The target is the Trp operon repressor from Oceanospirillales, or possibly one domain of it: MLGLIQSQSDKKSLHRVMDVLLTPEEQEAVASRLAIMRALLNGEASQREIASRFGGSIAKVTRCSNYLKRSDEQNKQVLEANI

The starting design is a minibinder of 94 residues: SRTSLWDDFLDFAANLIDPYVEKFRQALDNGGGDSEETRRLFEEFVKDAQDAGLFLSDPDDGDSSSATAIAAALLLFAAAKFRELLKEARKKRQ

Structure prediction before any mutation:
């Protein structure tokens, strides 16, 4: 119970800071990037399907894929940590 | 929707810092947590965020400054968390 309450307080604080520093479009872009990278690591959808699903361009998805090919396994686990 | 993906990002970012907050809390409990240890933990957090690709920019995102804004936001959040832990530690020592 206390851990859940603290976790929600941390998210509210982070959201507040992000609202000051990022436009809604910038927030959407970074959230989309995380989703694209996780979908690429999952491996079940094509890059075209991922672009359609998350609203990114094929070129953006391809650049994310190329970044992940250069990443070591520890970095991939960080992206997957929150399931 | 933006709300769903954004909530996932906030969970990711908050959880990215959790191990470093826990390491810092443990250091404070053992009478440590000096400025050098704080700086080292902060540098490790920044490196992990960078390695996860959070500071990358993409031309199709439209705003070439977004990576800098994301980095600044994460750094401000991390600094605030460490500052609060230091305040709590000082109250316990009183």

The site is mostly helical. Target residues L14, M18, L21, V30, L34, V78 and L79 provide a hydrophobic surface, accompanied by charged residues such as D10, K11, R33, R38 and R63. The binder faces it with three helices and the loop between the second and third. All structures and outcomes here come from computation, and no affinity has been measured. Each variant changes the binder and is compared with the best design so far.

The first variant changes A to M at position 72, in the third helix, and the modelled interface is essentially unchanged. Alanine only grazes target L21, and the longer methionine does no more. The starting design is retained.

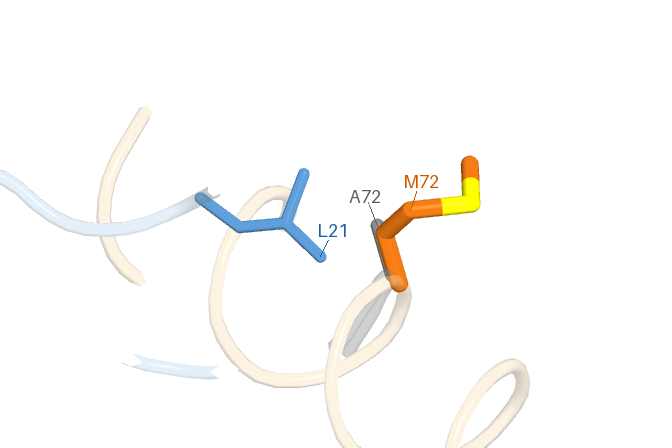
A to M at position 72 beside target L21, with the old side chain in gray, the new one in orange and target residues in blue. Dashes in these pictures mark polar contacts in a single prediction; the description keeps to bonds found in a majority of the models.

Changing L to I at position 5, in the first helix, leaves predicted binding about the same. Leucine rests against target F54, while isoleucine also touches target A31 and S32. The extra contacts bring no clear benefit, and leucine stays.

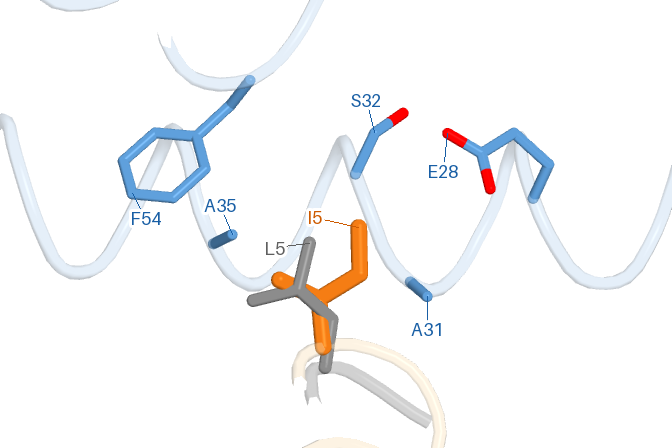
L to I at position 5, with target A31, S32 and F54.

The next variant combines A to H at position 14 with L to V at position 54, and the modelled interface improves. In the first helix, alanine hardly reaches target L14, whereas histidine lies against target S7 and D10, a polar edge that plausibly suits its polar ring. In the second helix, valine brushes target Y67 where leucine had no steady contact, and neighboring binder F55 gains packing on target M37 and Y67. Neither change can be credited alone, and both are carried forward.

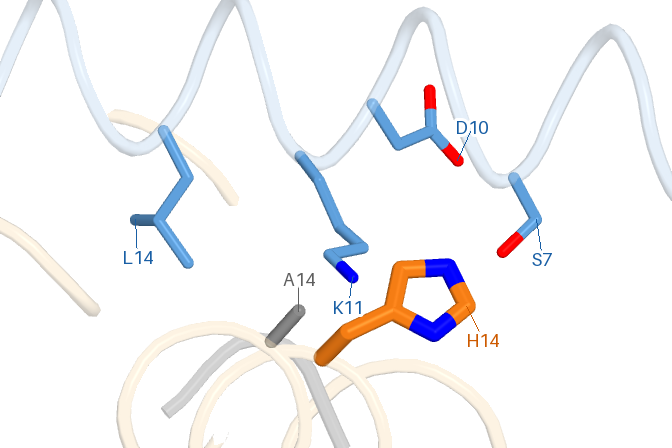
A to H at position 14, with target S7, D10, K11 and L14.

Together, L to I at position 10 and K to Q at position 81 are predicted to impair binding. Isoleucine keeps leucine's contacts with target L14 and H15 and adds target K11. In the third helix, however, neutral glutamine cannot replace lysine's salt bridge to target D10. The lost charge pair is the likelier cause, and the variant is set aside.

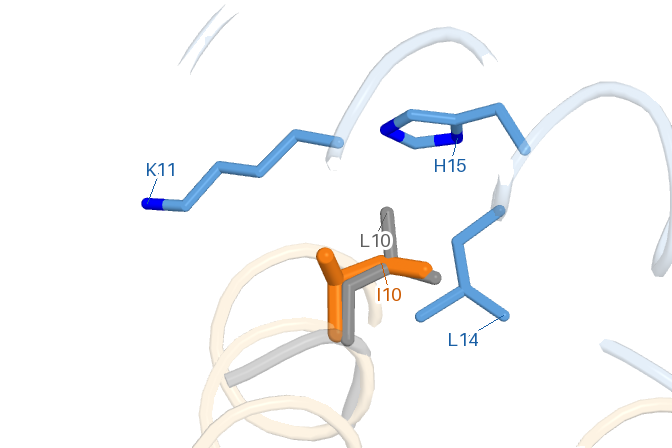
L to I at position 10, with target K11, L14 and H15.

A variant with L to A at position 16, F to E at position 55 and L to F at position 56 is predicted to bind far worse. Position 16 loses its contacts with target N82. Phenylalanine at 55 had packed against target M37, Y67, L68 and L79; glutamate retains only Y67, with a hydrogen bond, and brings a charge to a largely nonpolar patch. The new ring at 56 lies on target R33, giving up leucine's hold on V30 and L34. Any of these could contribute, and none is kept.

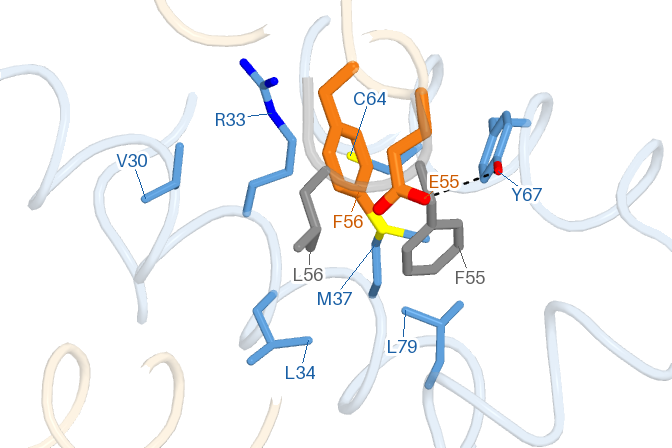
F to E at position 55 and L to F at position 56, with target V30, R33, L34, M37, Y67 and L79.

On its own, F to V at position 12 is expected to reduce affinity. The first-helix ring spans target L34, L79 and N82, while valine reaches only L34. A new salt bridge from binder D8 to target R38 apparently does not repay the lost packing in this setting, so phenylalanine stays.

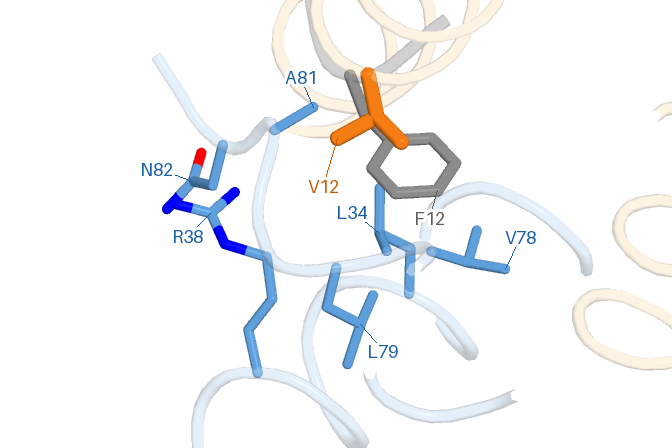
F to V at position 12, with target L34, R38, L79 and N82.

With L to A at position 56, A to S at position 73 and K to R at position 81, the modelled interface deteriorates. Serine still touches target M18, although its hydroxyl may suit that nonpolar neighbor poorly, and arginine preserves the salt bridge to target D10. The clearest loss is at 56, where alanine is too short to pack properly against target V30 and L34. All three changes are dropped.

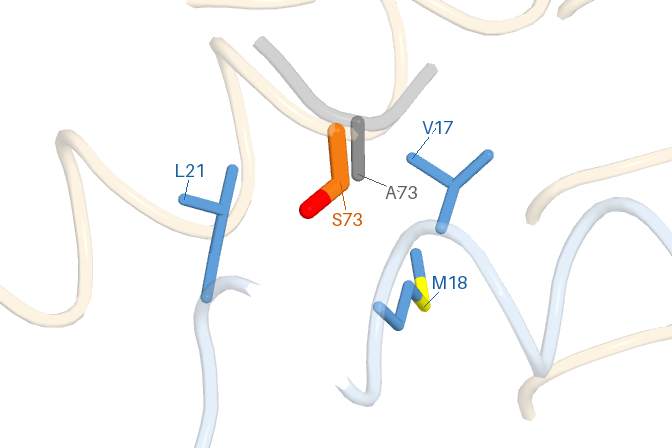
A to S at position 73, with target V17, M18 and L21.

Pairing D to E at position 58 with K to I at position 81 is also predicted to impair binding. The loop aspartate forms salt bridges with target R33 and R63, but the longer glutamate keeps only the one to R63. Isoleucine at 81 loses the bridge to target D10 and finds no steady replacement. Either missing charge pair could explain the result, and neither change is kept.

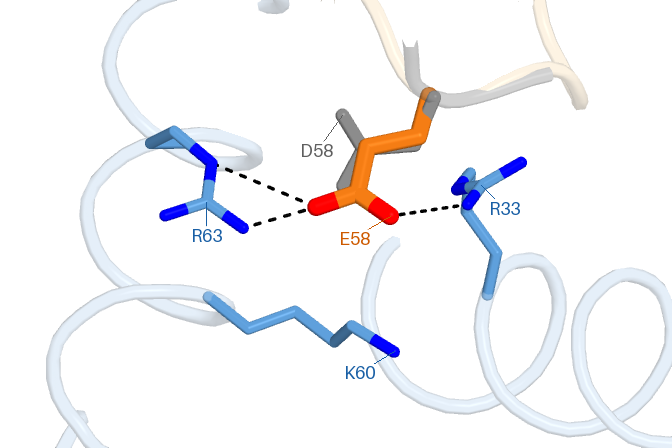
D to E at position 58, with target R33, K60 and R63.

Three second-helix changes, K to R at position 47, A to V at position 52 and F to A at position 55, are together expected to enhance affinity. Arginine skims target Q74 as lysine did, and valine comes just within reach of target V78. Alanine at 55 gives up target M37 and L68 but keeps Y67, L79 and the backbone hydrogen bond to R33. The contacts do not explain the gain, though they suggest that the large ring is dispensable. This becomes the best design so far.

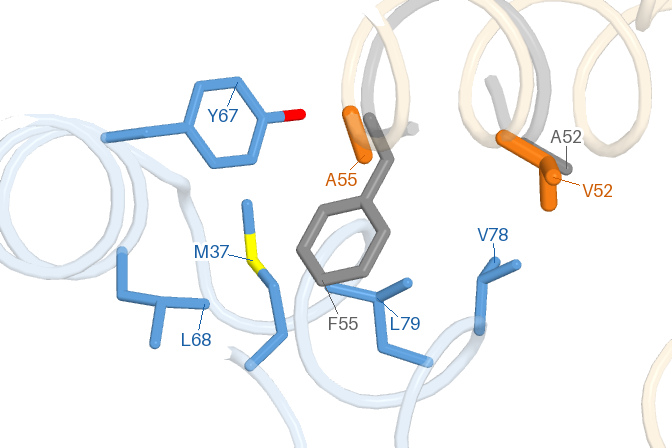
F to A at position 55 and A to V at position 52, with target M37, Y67, L68, V78 and L79.

After W to H at position 6, the design is predicted to bind far worse. Tryptophan in the first helix packs against target H15, M18 and Q27 and makes a hydrogen bond to H15. With histidine, the prediction settles on no reliable arrangement, so its contacts cannot be described. The smaller, more polar ring probably cannot cover the same surface, and tryptophan is retained.

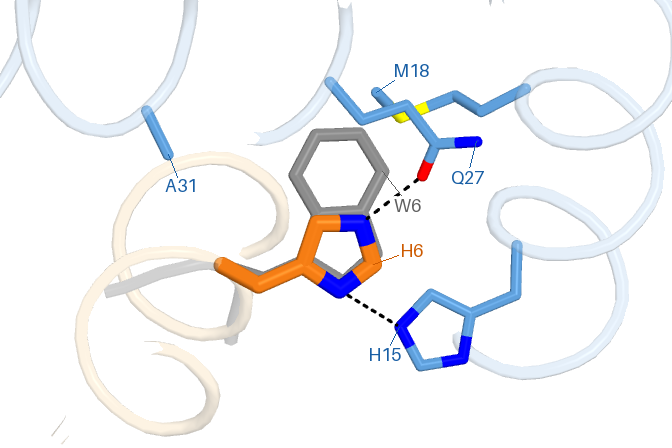
W to H at position 6, with target H15, M18, Q27 and A31.

Changing D to E at position 11 makes little difference to the modelled interface. Both acids form a salt bridge from the first helix to target K11, suggesting that either length serves. Aspartate stays.

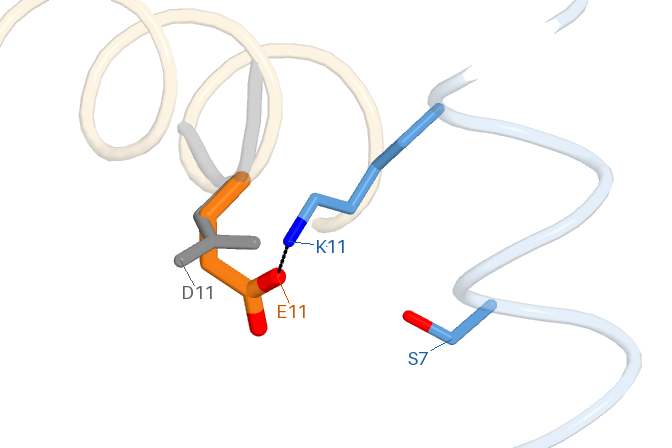
D to E at position 11, with target S7 and K11.

P to R at position 19 is predicted to improve binding. Proline has no steady target contact, and arginine only brushes target A81. Elsewhere, binder F12 gains packing on target V78 and binder S65 a hydrogen bond to target E26, while a few other contacts disappear. The benefit may be indirect: proline lacks the backbone NH that a helix needs, so replacing it could let the first helix sit better. Arginine is carried forward.

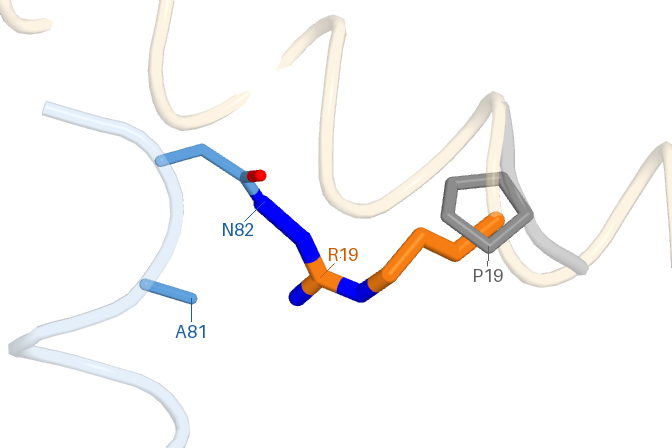
P to R at position 19, with target A81 and N82.

When R to S at position 47 accompanies L to M at position 56, the modelled interface deteriorates sharply. Serine loses a faint contact with target Q74. Methionine keeps target V30 and L34 and adds M37, while binder A55 loses target L79 and binder F9 loses target A31. These modest shifts do not readily account for so large a decline. The variant is discarded.

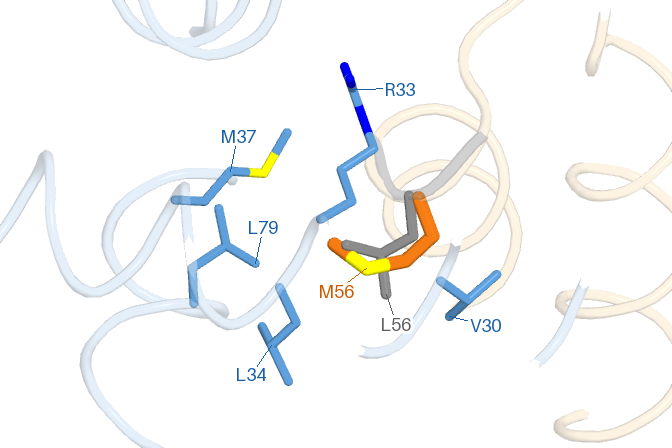
L to M at position 56, with target V30, L34 and M37.

Combining W to L at position 6, R to E at position 47 and A to E at position 55 is expected to reduce affinity greatly. Leucine touches only target H15, losing tryptophan's hydrogen bond and its contacts with target M18, Q27 and A31. Glutamate at 47 has no steady partner, and glutamate at 55 keeps alanine's contacts but puts a charge beside target L79. The histidine variant makes the loss of tryptophan a likely contributor, though the acids may add to it. None is kept.

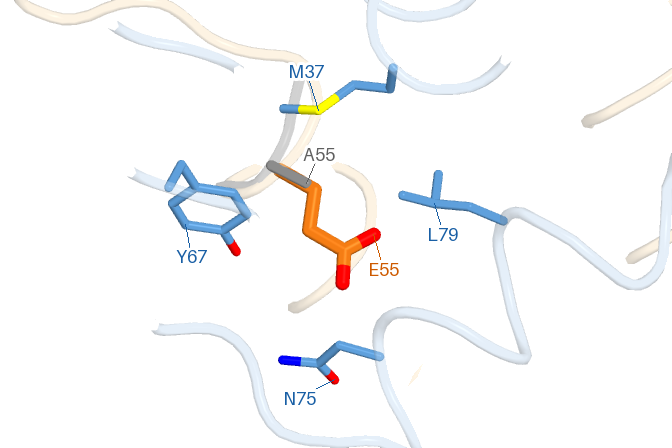
A to E at position 55, with target M37, Y67, N75 and L79.

With D to N at position 51 and L to I at position 56, predicted binding holds about level. Asparagine turns a glancing second-helix contact with target N75 into packing and a hydrogen bond. Isoleucine covers target V30 and L34 as leucine does, with a backbone hydrogen bond to R33. Binder F12 and D58 each lose a contact, perhaps offsetting these gains, and the best design so far stands.

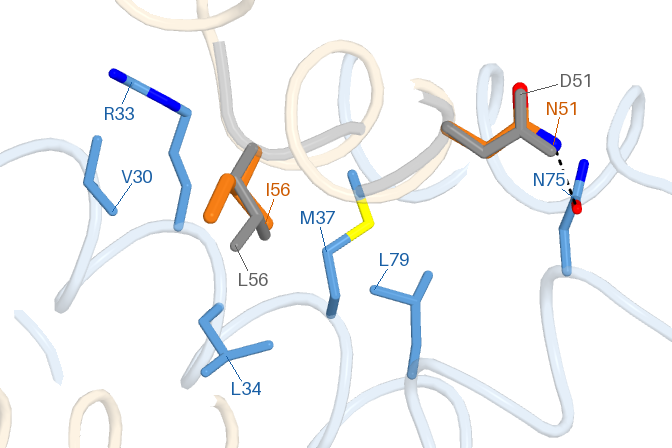
L to I at position 56 and D to N at position 51, with target V30, R33, L34 and N75.

A variant carrying L to I at position 10, F to V at position 12 and D to V at position 51 is predicted to bind better. Isoleucine again adds target K11. Valine at 12 keeps target L34 and reaches I83, but gives up R38, V78 and L79; binder D8 again pairs with target R38. At 51, where aspartate barely met the target, valine packs against target N75, V78 and L79. It may thus cover the hydrophobic surface that phenylalanine vacates, which would explain why a change unfavorable alone is accommodated here. All three are carried forward.

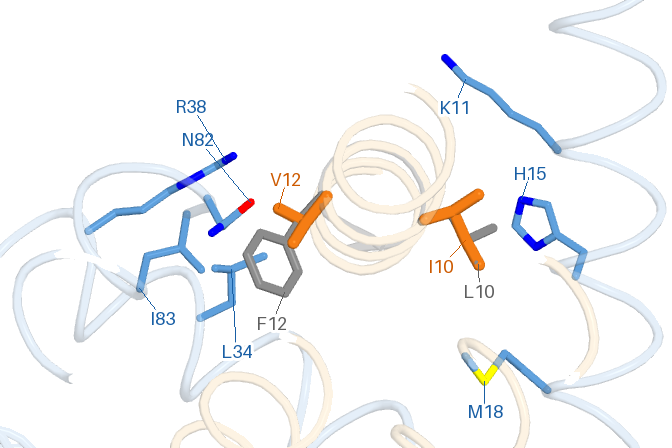
F to V at position 12 and L to I at position 10, with target K11, H15, L34, R38 and I83.

A to P at position 13, V to I at position 52 and A to T at position 69 together are predicted to impair binding severely. Proline packs on target L14 and isoleucine on target V78 and N82, where their predecessors made only light contact. Threonine keeps alanine's contacts with target L21 and L22. The contacts offer little explanation, but proline may distort the first helix amid its interface residues. The variant is set aside.

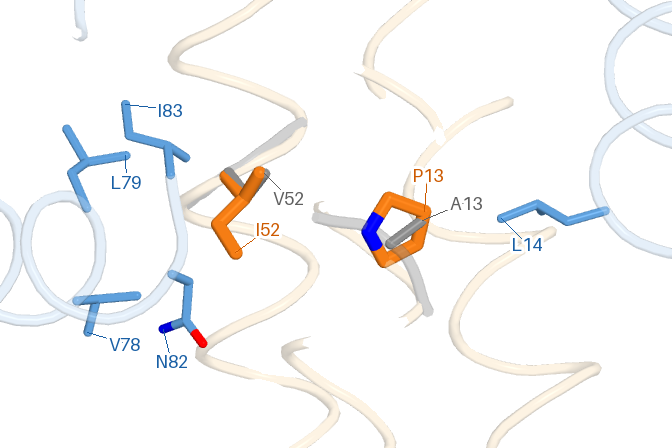
V to I at position 52 and A to P at position 13, with target L14, V78 and N82.

With H to Y at position 14 and D to Q at position 58, the modelled interface deteriorates. Tyrosine adds target S7 and D10 to histidine's contact with K11. Neutral glutamine, however, loses both of aspartate's salt bridges, to target R33 and R63, which probably outweighs the added packing. Neither change is kept.

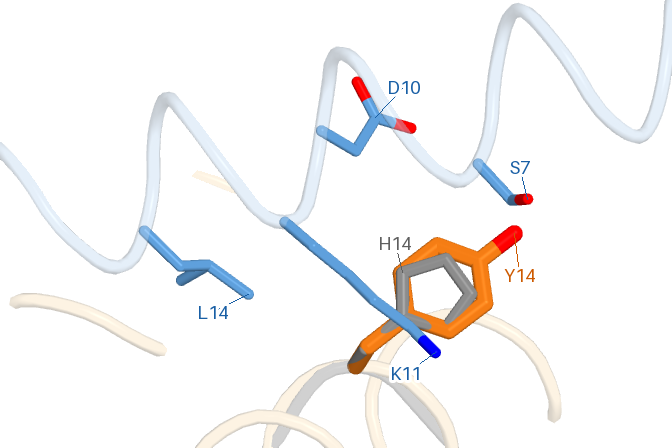
H to Y at position 14, with target S7, D10, K11 and L14.

The best design overall carries I10, V12, H14, R19, R47, V51, V52, V54 and A55 in place of the starting residues. Its interface is modelled with confidence, and it is predicted to bind far better than the starting design: SRTSLWDDFIDVAHNLIDRYVEKFRQALDNGGGDSEETRRLFEEFVRDAQVVGVALSDPDDGDSSSATAIAAALLLFAAAKFRELLKEARKKRQ

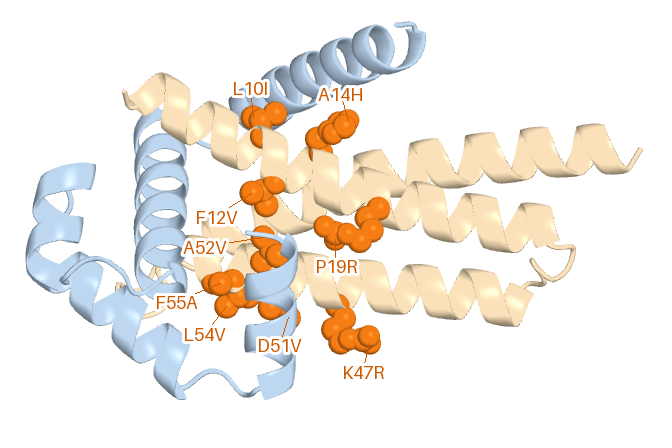
The final complex, with the target in pale blue, the binder in pale orange and the side chains that differ from the start as orange spheres.

For this target, the predictions favor a hydrophobic center with well-placed charges around it. Binder W6 supplies a large aromatic surface against target M18, Q27, V30 and A31. Position 56 suits leucine or isoleucine against target V30 and L34, and a small nonpolar residue suffices at 55, beside target Y67 and L79. Target V78 and L79 appear to need hydrophobic cover, from binder F12 or V51. Around this center, the favored designs pair binder D58 with target R33 and R63, binder K81 with target D10, and either acid at position 11 with target K11.

The predictions argue against a smaller residue at 6 and against proline within the first helix. Glutamate at 55, alanine, phenylalanine or methionine at 56, and the loss of salt bridges at 58 or 81 also warrant caution, although each was seen only alongside other changes. Extra contacts alone, as at position 5, need not improve predicted binding.